A site made mostly of loops poses an awkward chemical problem: much of what it offers is backbone, whose polar groups need new hydrogen-bond partners once a binder displaces water. On the protein component of ribonuclease P from Microthrixaceae, such groups lay among prolines, aliphatic side chains and arginines, so a nanobody had to meet polar, nonpolar and charged surfaces together.

Target sequence: MPSSQGSRPPVGLTWRLTGRQAFHSLRRAGRKGHSGPVTVISAPSSAARPRVAFALSRKVGTAVTRNLIRRRLRALMSEAEQQGRLPINDYLIVGAPAITTLSYPQLRDHLSAAVRSANRPRSGVAR

Starting nanobody: QVQLVESGGGLVQAGGSLRLSCAASGSITGVIQEGWYRQAPGKQRELVAAINDDGKTFYADSVKGRFTLSRDNAKNTVYLQMNSLKPEDTAVYYCNVVTDDYYWGQGTQVTVSS

Computed backbone of the complex, before any changes:
């Protein structure tokens, strides 16, 4: 994993995707979870906190709309972290255009389901 | 319903050591990650240390090198060895286990006096 993340602290989370190579590493090592218009890719992290990046294409809407969605997603991920519901991983959150039609509670439910799906326990691990 | 029970908290002088234990009352399946959070009065709860299902450990920067997280799968117990304790480590320490859902213990008080 690239080691340059965490130099710019956002509210609640400290990681931003810093390059194409970091993005590709996440996709290579990560597991995907889907719920409605929300896709989450989860991969192992070297940081002591969850790190989050967002992929919202121009098809989702205007820059203003995309920024609003990013703010809502970031707030929801920060809430999950605060509540101890978010395993320490790197996360890429991908939004399909229909994401703009969701209320805040609907977005929370889809994001939570996608996160749980992306983090599902590995098969064959003894506990 | 499975319960998490923390133990090992207490009062200790700065520079001292404590070992926290978190035991489950029954079997928990599908564990993704487990560890310890802490909350000091007037502050938000923060991660201290965690271990994921492949054995990788994570530590907050403020405790790196002083705290060691370990897991005994046979006893279904997670330990937090806390060395070189500082007054700033004073908090309620909570055990946390994440599966499809999440579990919290009731907390154990750690007080570090100067």
């Amino acid at each position: 994993m690239p080691s340059s993340q965490g130099s710019r602290p956002p509210v609640g989370l400290t990681w931003r995707l810093t390059g194409r190579q970091a993005f590709h590493s996440l996709r290579r090592a990560g597991r995907k979870g889907h719920s409605g218009p929300v896709t989450v890719i989860s991969a192992p992290s070297s940081a002591a906190r969850p790190r989050v990046a967002f992929a919202l294409s121009r098809k989702v809407g205007t820059a203003v709309t995309r920024n609003l969605i990013r703010r809502r997603l970031r707030a929801l991920m920060s809430e999950a972290e605060q509540q101890g519901r978010l395993p320490i991983n790197d996360y890429l959150i991908v939004g399909a255009p229909a994401i703009t039609t969701l209320s805040y509670p609907q977005l929370r439910d889809h994001l939570s389901a996608a996160v749980r799906s992306a983090n599902r326990p590995r098969s064959g691990v003894a506990r | 319903q499975v319960q998490l029970v923390e133990s090992g908290g207490g009062l200790v002088q700065a520079g001292g050591s404590l070992r926290l234990s978190c035991a489950a009352s029954g079997s928990i399946t599908g564990v993704i990650q487990e560890g310890w959070y802490r909350q000091a009065p007037g502050k938000q709860r923060e991660l201290v240390a965690a271990i994921n299902d492949d054995g990788k450990t994570f530590y907050a920067d403020s405790v790196k090198g002083r705290f060691t997280l370990s897991r005994d799968n046979a006893k279904n117990t997670v330990y937090l060895q806390m060395n070189s304790l500082k007054p700033e480590d004073t908090a309620v320490y909570y055990c946390n286990v994440v599966t499809d859902d999440y579990y919290w213990g009731q907390g154990t008080q750690v007080t570090v006096s100067s």

Every structure and outcome here was computed by a model, and none was measured. Residues are numbered sequentially along each chain, with no antibody numbering scheme.

In the starting model, the nanobody covered the target's Q83 to I88. From CDR1, I32 and Q33 lay against the target's P87, while E34 formed a salt bridge with its terminal R127. From CDR3, V98 met P87 and Y102 met R85. The binder's Q33, K56, N96 and W104 made hydrogen bonds to target backbone. This sequence was the first working design.

The paired edit T99S+Y102F was predicted to weaken binding. In the binder's CDR3, T99 had lacked a consistent partner and Y102 had rested against the target's R85. With a methyl group gone from one and a hydroxyl from the other, the model could no longer place the nanobody reliably. Neither edit could be blamed alone, and both were dropped.

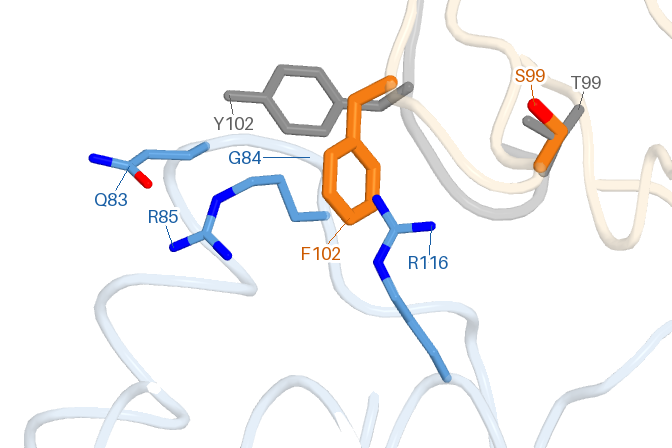
T99S+Y102F is shown near the target's Q83, G84, R85 and R116, with old side chains in gray, new ones in orange and target residues in blue. These views use one predicted model apiece and draw its polar contacts as dashes; the description keeps to bonds found in a majority of the models.

Y102V made the nanobody more likely to bind, by the model. Valine kept the contact with the target's R85, and the binder's framework R45 gained one with the target's P2. Arginine has a hydrocarbon stem beneath its charged tip, and a compact side chain may have fitted against it more easily than a ring. Y102V entered the working design.

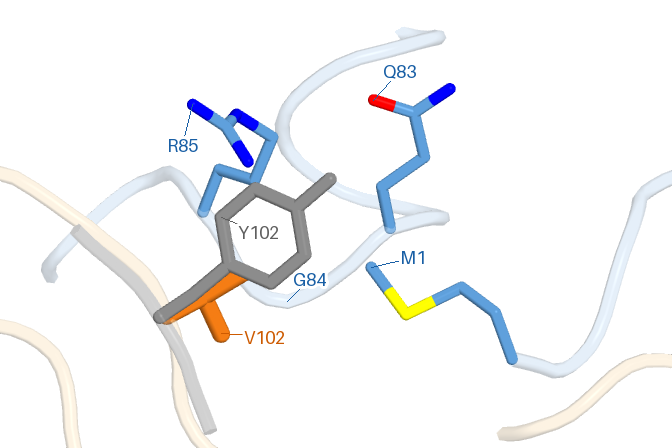
Y102V is shown with the target's M1, Q83, G84 and R85.

V98D was expected to hurt badly. This CDR3 valine had lain against the target's R85 and P87, and the aspartate design had no dependable placement. A nearby arginine might seem to invite an acid, but covering a proline ring with a carboxylate probably cost more in lost hydration than any attraction repaid. The edit was rejected.

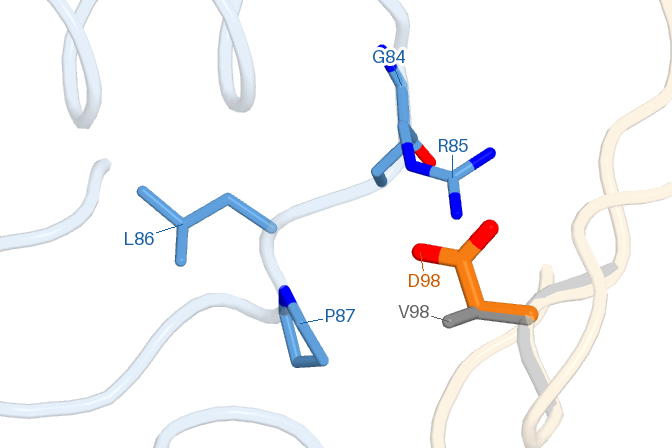
V98D is overlaid on the working design's pose beside the target's G84, R85, L86 and P87.

Y59L left predicted binding about the same. Tyrosine and leucine at this CDR2 position both only grazed the target's A48, which suggested that the ring added little to the interface. The binder's E34 gained packing against the target's R127 without evident benefit, and the working design kept Y59.

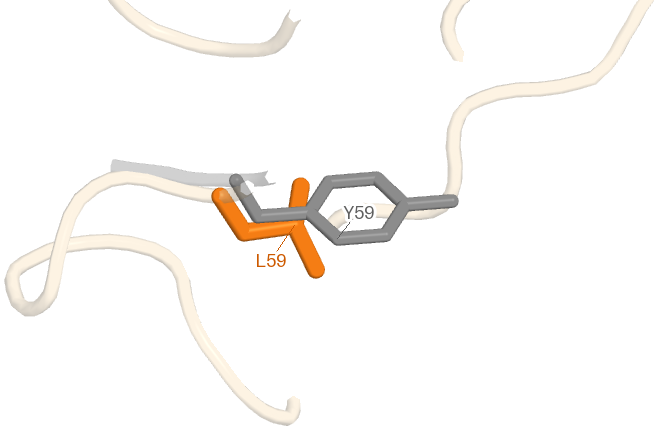
Y59L is shown, with no target residue near enough to draw.

With A50E+D53P, binding became less likely in the model. In CDR2, A50 had brushed the target's I88 and D53 had hydrogen-bonded to the backbone of its R122. The new complex was too uncertain to interpret. A charge beside isoleucine, the loss of that hydrogen bond or proline's constraint on the loop could each have been responsible. Neither edit was kept.

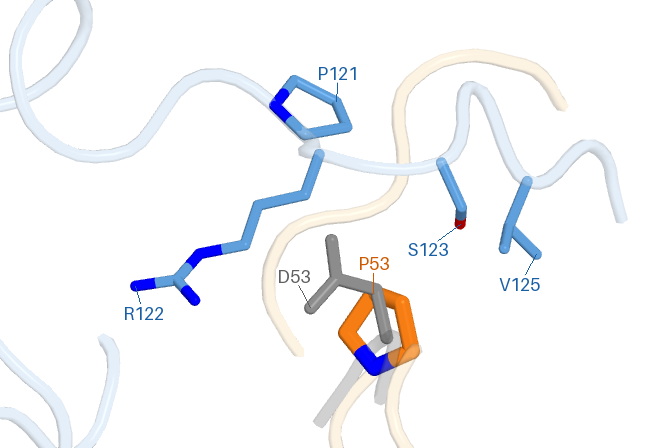
D53P is overlaid on the working design's pose near the target's P121, R122, S123 and V125.

Y59R was expected to make little difference. Arginine, like the tyrosine it replaced, only skimmed the target's A48. Elsewhere the binder's E34 settled against R127, while its R45 lost contact with P2. Position 59 apparently tolerated quite different chemistries, and the working design stayed as it was.

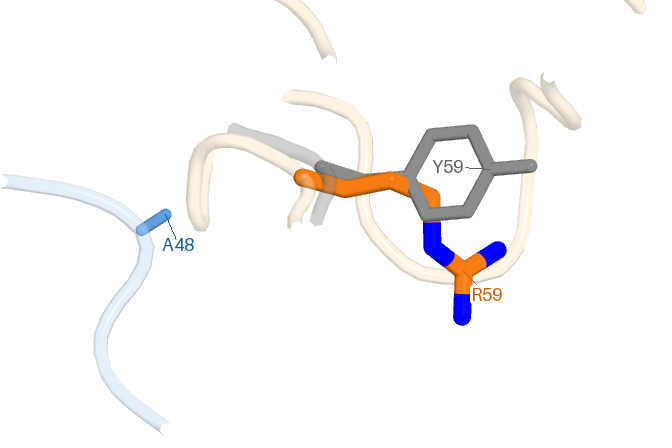
Y59R is shown with the target's A48.

V98I was predicted to strengthen binding greatly. Isoleucine touched the same target residues as valine, R85 and P87, so no new partner explained the gain. It keeps valine's branch next to the backbone and adds one carbon, which plausibly filled the space against this loop more completely. I98 was carried forward alongside V102.

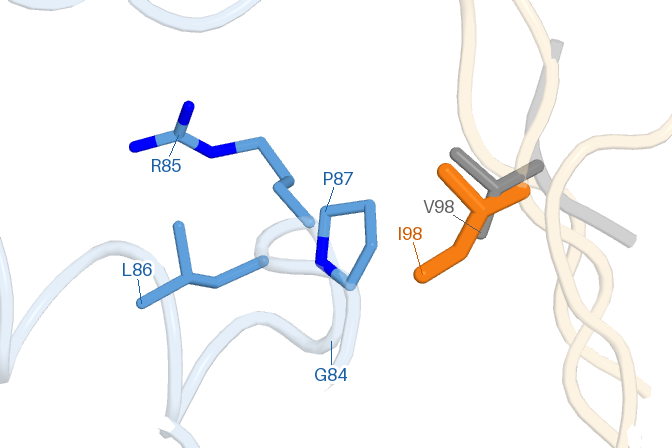
V98I is shown against the target's G84, R85, L86 and P87.

I98W made binding far less likely, by the model. Where isoleucine had fitted against the target's R85 and P87, tryptophan left no trustworthy arrangement of the two proteins. Both side chains are hydrophobic, so the likely fault was the size and shape of the rigid indole. The working design retained I98.

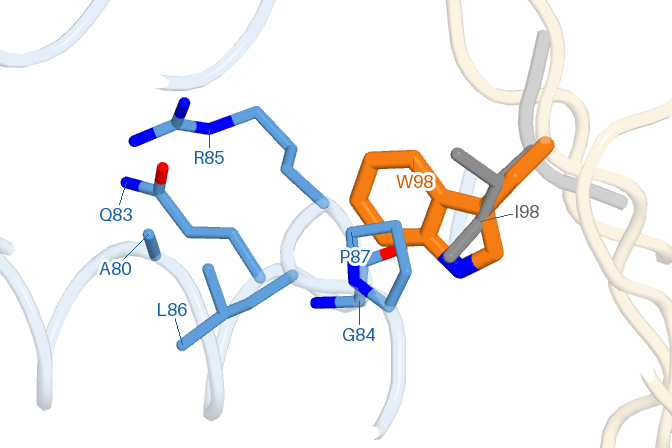
I98W is overlaid on the working design's pose with the target's A80 and Q83 through P87.

N96K was expected to hurt. Lysine preserved this CDR3 position's hydrogen bond to the backbone of the target's G84 and also leaned against that residue. The binder's L47 gained contact with A48, and its D53 reached the target's P121 and formed a salt bridge with the target's R31. However, the binder's Y37 lost G84, its I98 lost R85, and its K56 lost the hydrogen bond to S45. The longer side chain seemed to have shifted the interface, trading established contacts for less useful ones, and it was not kept.

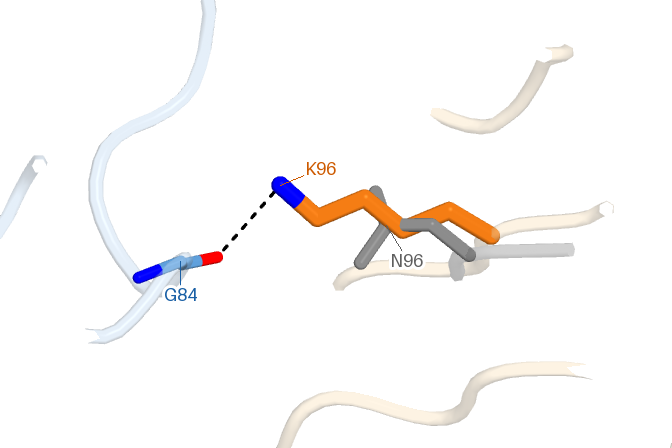
N96K is shown beside the target's G84.

G30E weakened predicted binding. Glycine and glutamate at this CDR1 position each made only glancing contact with the target's P121, so the contacts did not explain the result. Glycine allows backbone shapes that other residues resist, and the loop may have relied on that freedom. G30 stayed.

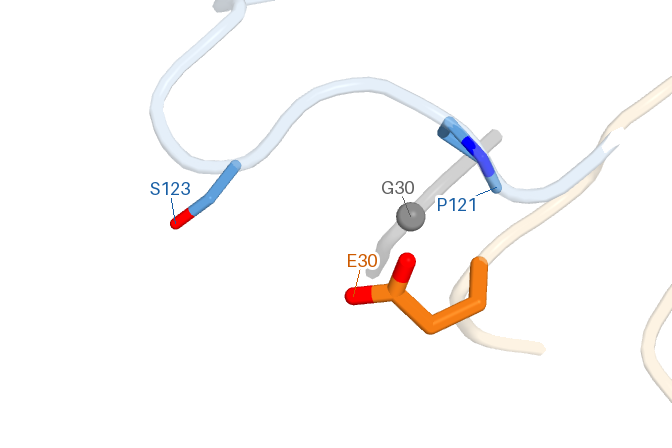
G30E is shown near the target's P121 and S123.

By the model, V102L left the nanobody less likely to bind. Leucine kept the contact with the target's R85 and added G84. The binder's G30 also gained a backbone hydrogen bond with the target's V125, and its R71 was no longer close to the like charge of R127. These changes looked favorable and did not account for the loss. Together with the earlier gain on replacing tyrosine, the result suggested that position 102 suited a compact side chain. Valine remained.

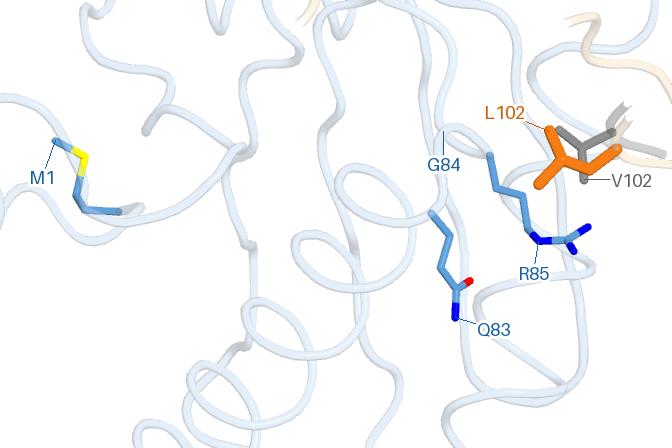
V102L is shown with the target's M1, Q83, G84 and R85.

F58M was predicted to be roughly neutral. The CDR2 phenylalanine had covered the target's A48 and I88, whereas methionine held only I88. The binder's L47 picked up A48, and its D53 met P121 and hydrogen-bonded to the backbone of R122, while its Y37 lost G84. Gains and losses may have cancelled, and the working design kept F58.

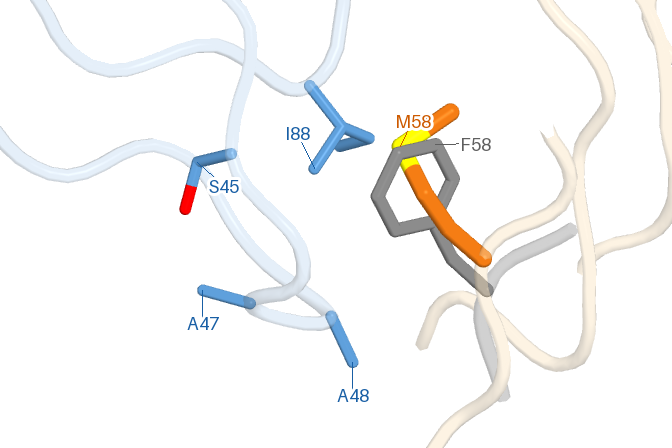
F58M is shown among the target's S45, A47, A48 and I88.

D54Y+I98R was expected to hurt severely. In CDR2, D54 had formed a salt bridge with the target's R122, while I98 had lain against R85 and P87. The model found no convincing placement afterward. One edit removed a favorable charge pair, and the other put a long, positive side chain into a nonpolar contact beside a target arginine. The sensitivity of position 98 made I98R a suspect, but its share could not be isolated. Both were discarded.

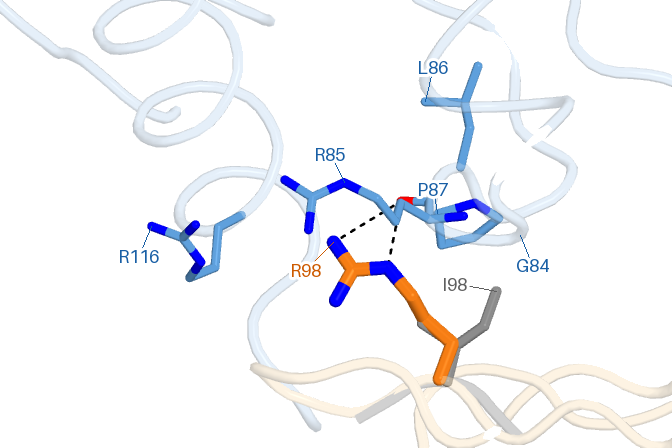
I98R is shown with the target's G84 through P87 and R116.

V31F+T99A was expected to help. In CDR1, valine had touched only the target's R127, whereas phenylalanine spanned V125 and R127. Position 99 had no lasting target contact before or after. The binder's E34 also gained packing against R127, its N76 hydrogen-bonded to that residue, and its I98 reached L86. The broad ring may have given the target's tail a better surface to lie on, although T99A could have contributed by altering CDR3. Both edits joined the working design.

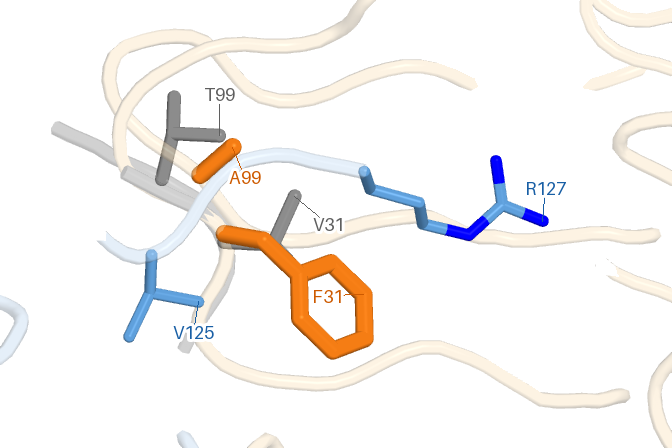
V31F+T99A is shown with the target's V125 and R127.

Y59G lowered the modelled likelihood of binding. The marginal contact with the target's A48 persisted, so the interface offered no explanation. Since leucine and arginine had been tolerated in an earlier working design, removing the side chain altogether may have loosened the nanobody's own structure around CDR2. The edit was dropped.

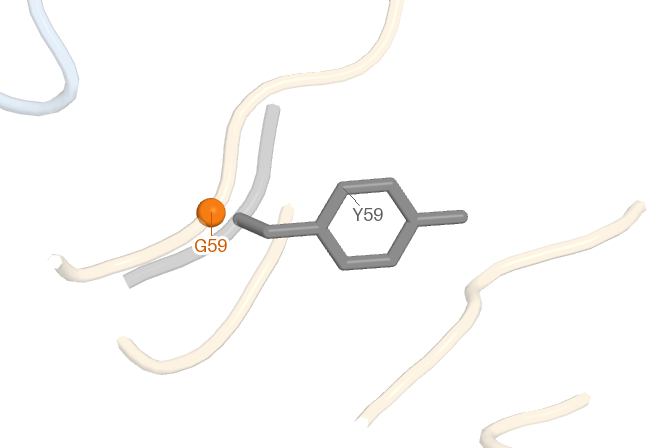
Y59G is shown, with no target residue within drawing range.

T57I had no appreciable effect on predicted binding. Neither threonine nor isoleucine at this CDR2 position engaged the target consistently, so the added hydrophobic surface presumably had nothing to cover. The working design kept T57.

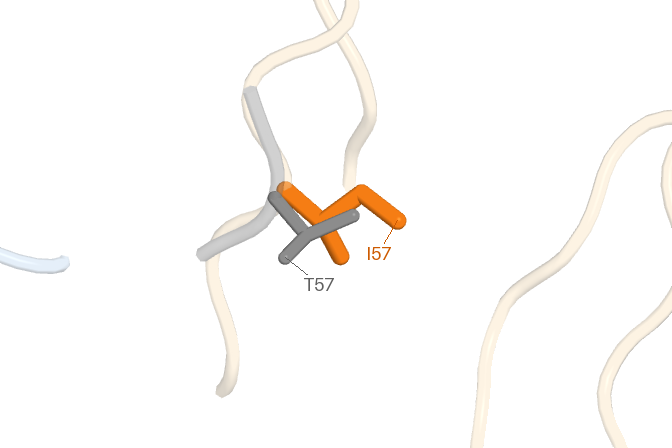
T57I is shown without target residues, as none lay close enough.

F31Q+I32N was predicted to weaken binding sharply. In CDR1, F31 had lain against the target's V125 and R127, whereas glutamine merely brushed P121. I32 had touched P87 and P121; asparagine kept P87 and exchanged P121 for N119, hydrogen-bonding to its backbone. The binder's E34 also lost its packing against R127. The new hydrogen bond apparently could not repay the lost nonpolar contact, though the two edits were not tested separately. Neither was kept.

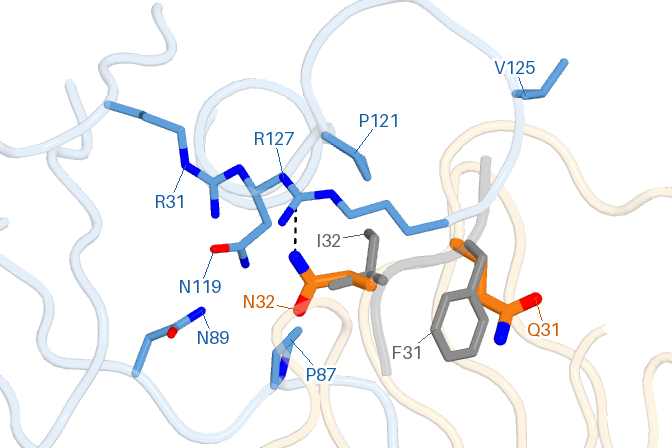
F31Q+I32N is shown with the target's R31, P87, N89, N119, P121, V125 and R127.

The best design overall carried V31F+V98I+T99A+Y102V. By the model it was far more likely to bind than the starting nanobody, and its interface was predicted with moderate confidence.

Final sequence: QVQLVESGGGLVQAGGSLRLSCAASGSITGFIQEGWYRQAPGKQRELVAAINDDGKTFYADSVKGRFTLSRDNAKNTVYLQMNSLKPEDTAVYYCNVIADDVYWGQGTQVTVSS

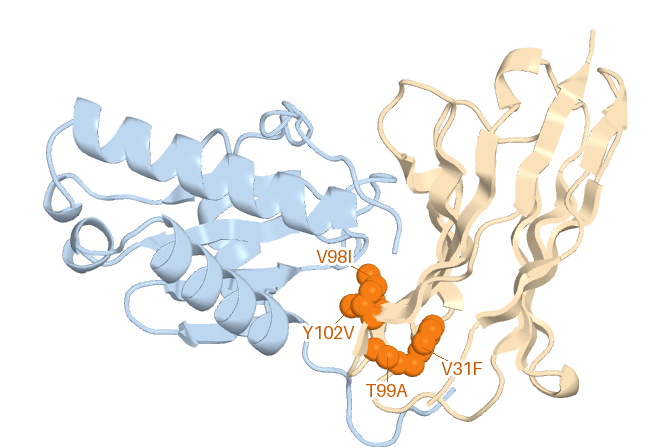
The whole final complex is shown with the target in pale blue, the binder in pale orange and the side chains changed from the start as orange spheres.

Taken together, the predictions favored a binder that covered the target's G84 to I88 loop with closely sized nonpolar side chains. Binder position 98 gave the clearest case: isoleucine was much preferred to valine, while aspartate and tryptophan fared very poorly. At position 102, beside the target's R85, valine was preferred to tyrosine and leucine. In CDR1, the favored pattern was an aromatic F31 against the target's V125 and R127 and an aliphatic I32 against P87 and P121, although that evidence came from paired edits.

Around these contacts, the favored design kept hydrogen bonds from the binder's Q33, K56, N96 and W104 to target backbone, and met the target's R127 with E34 and N76. Binder positions 57, 58 and 59 accepted some substitutions without predicted gain. The predictions argued against charge or great bulk at 98, lysine at 96, polar replacements at 31 and 32 together, glutamate at 30 and glycine at 59. They rewarded side chains that fitted the existing interface, and additional contacts alone did not ensure a better design.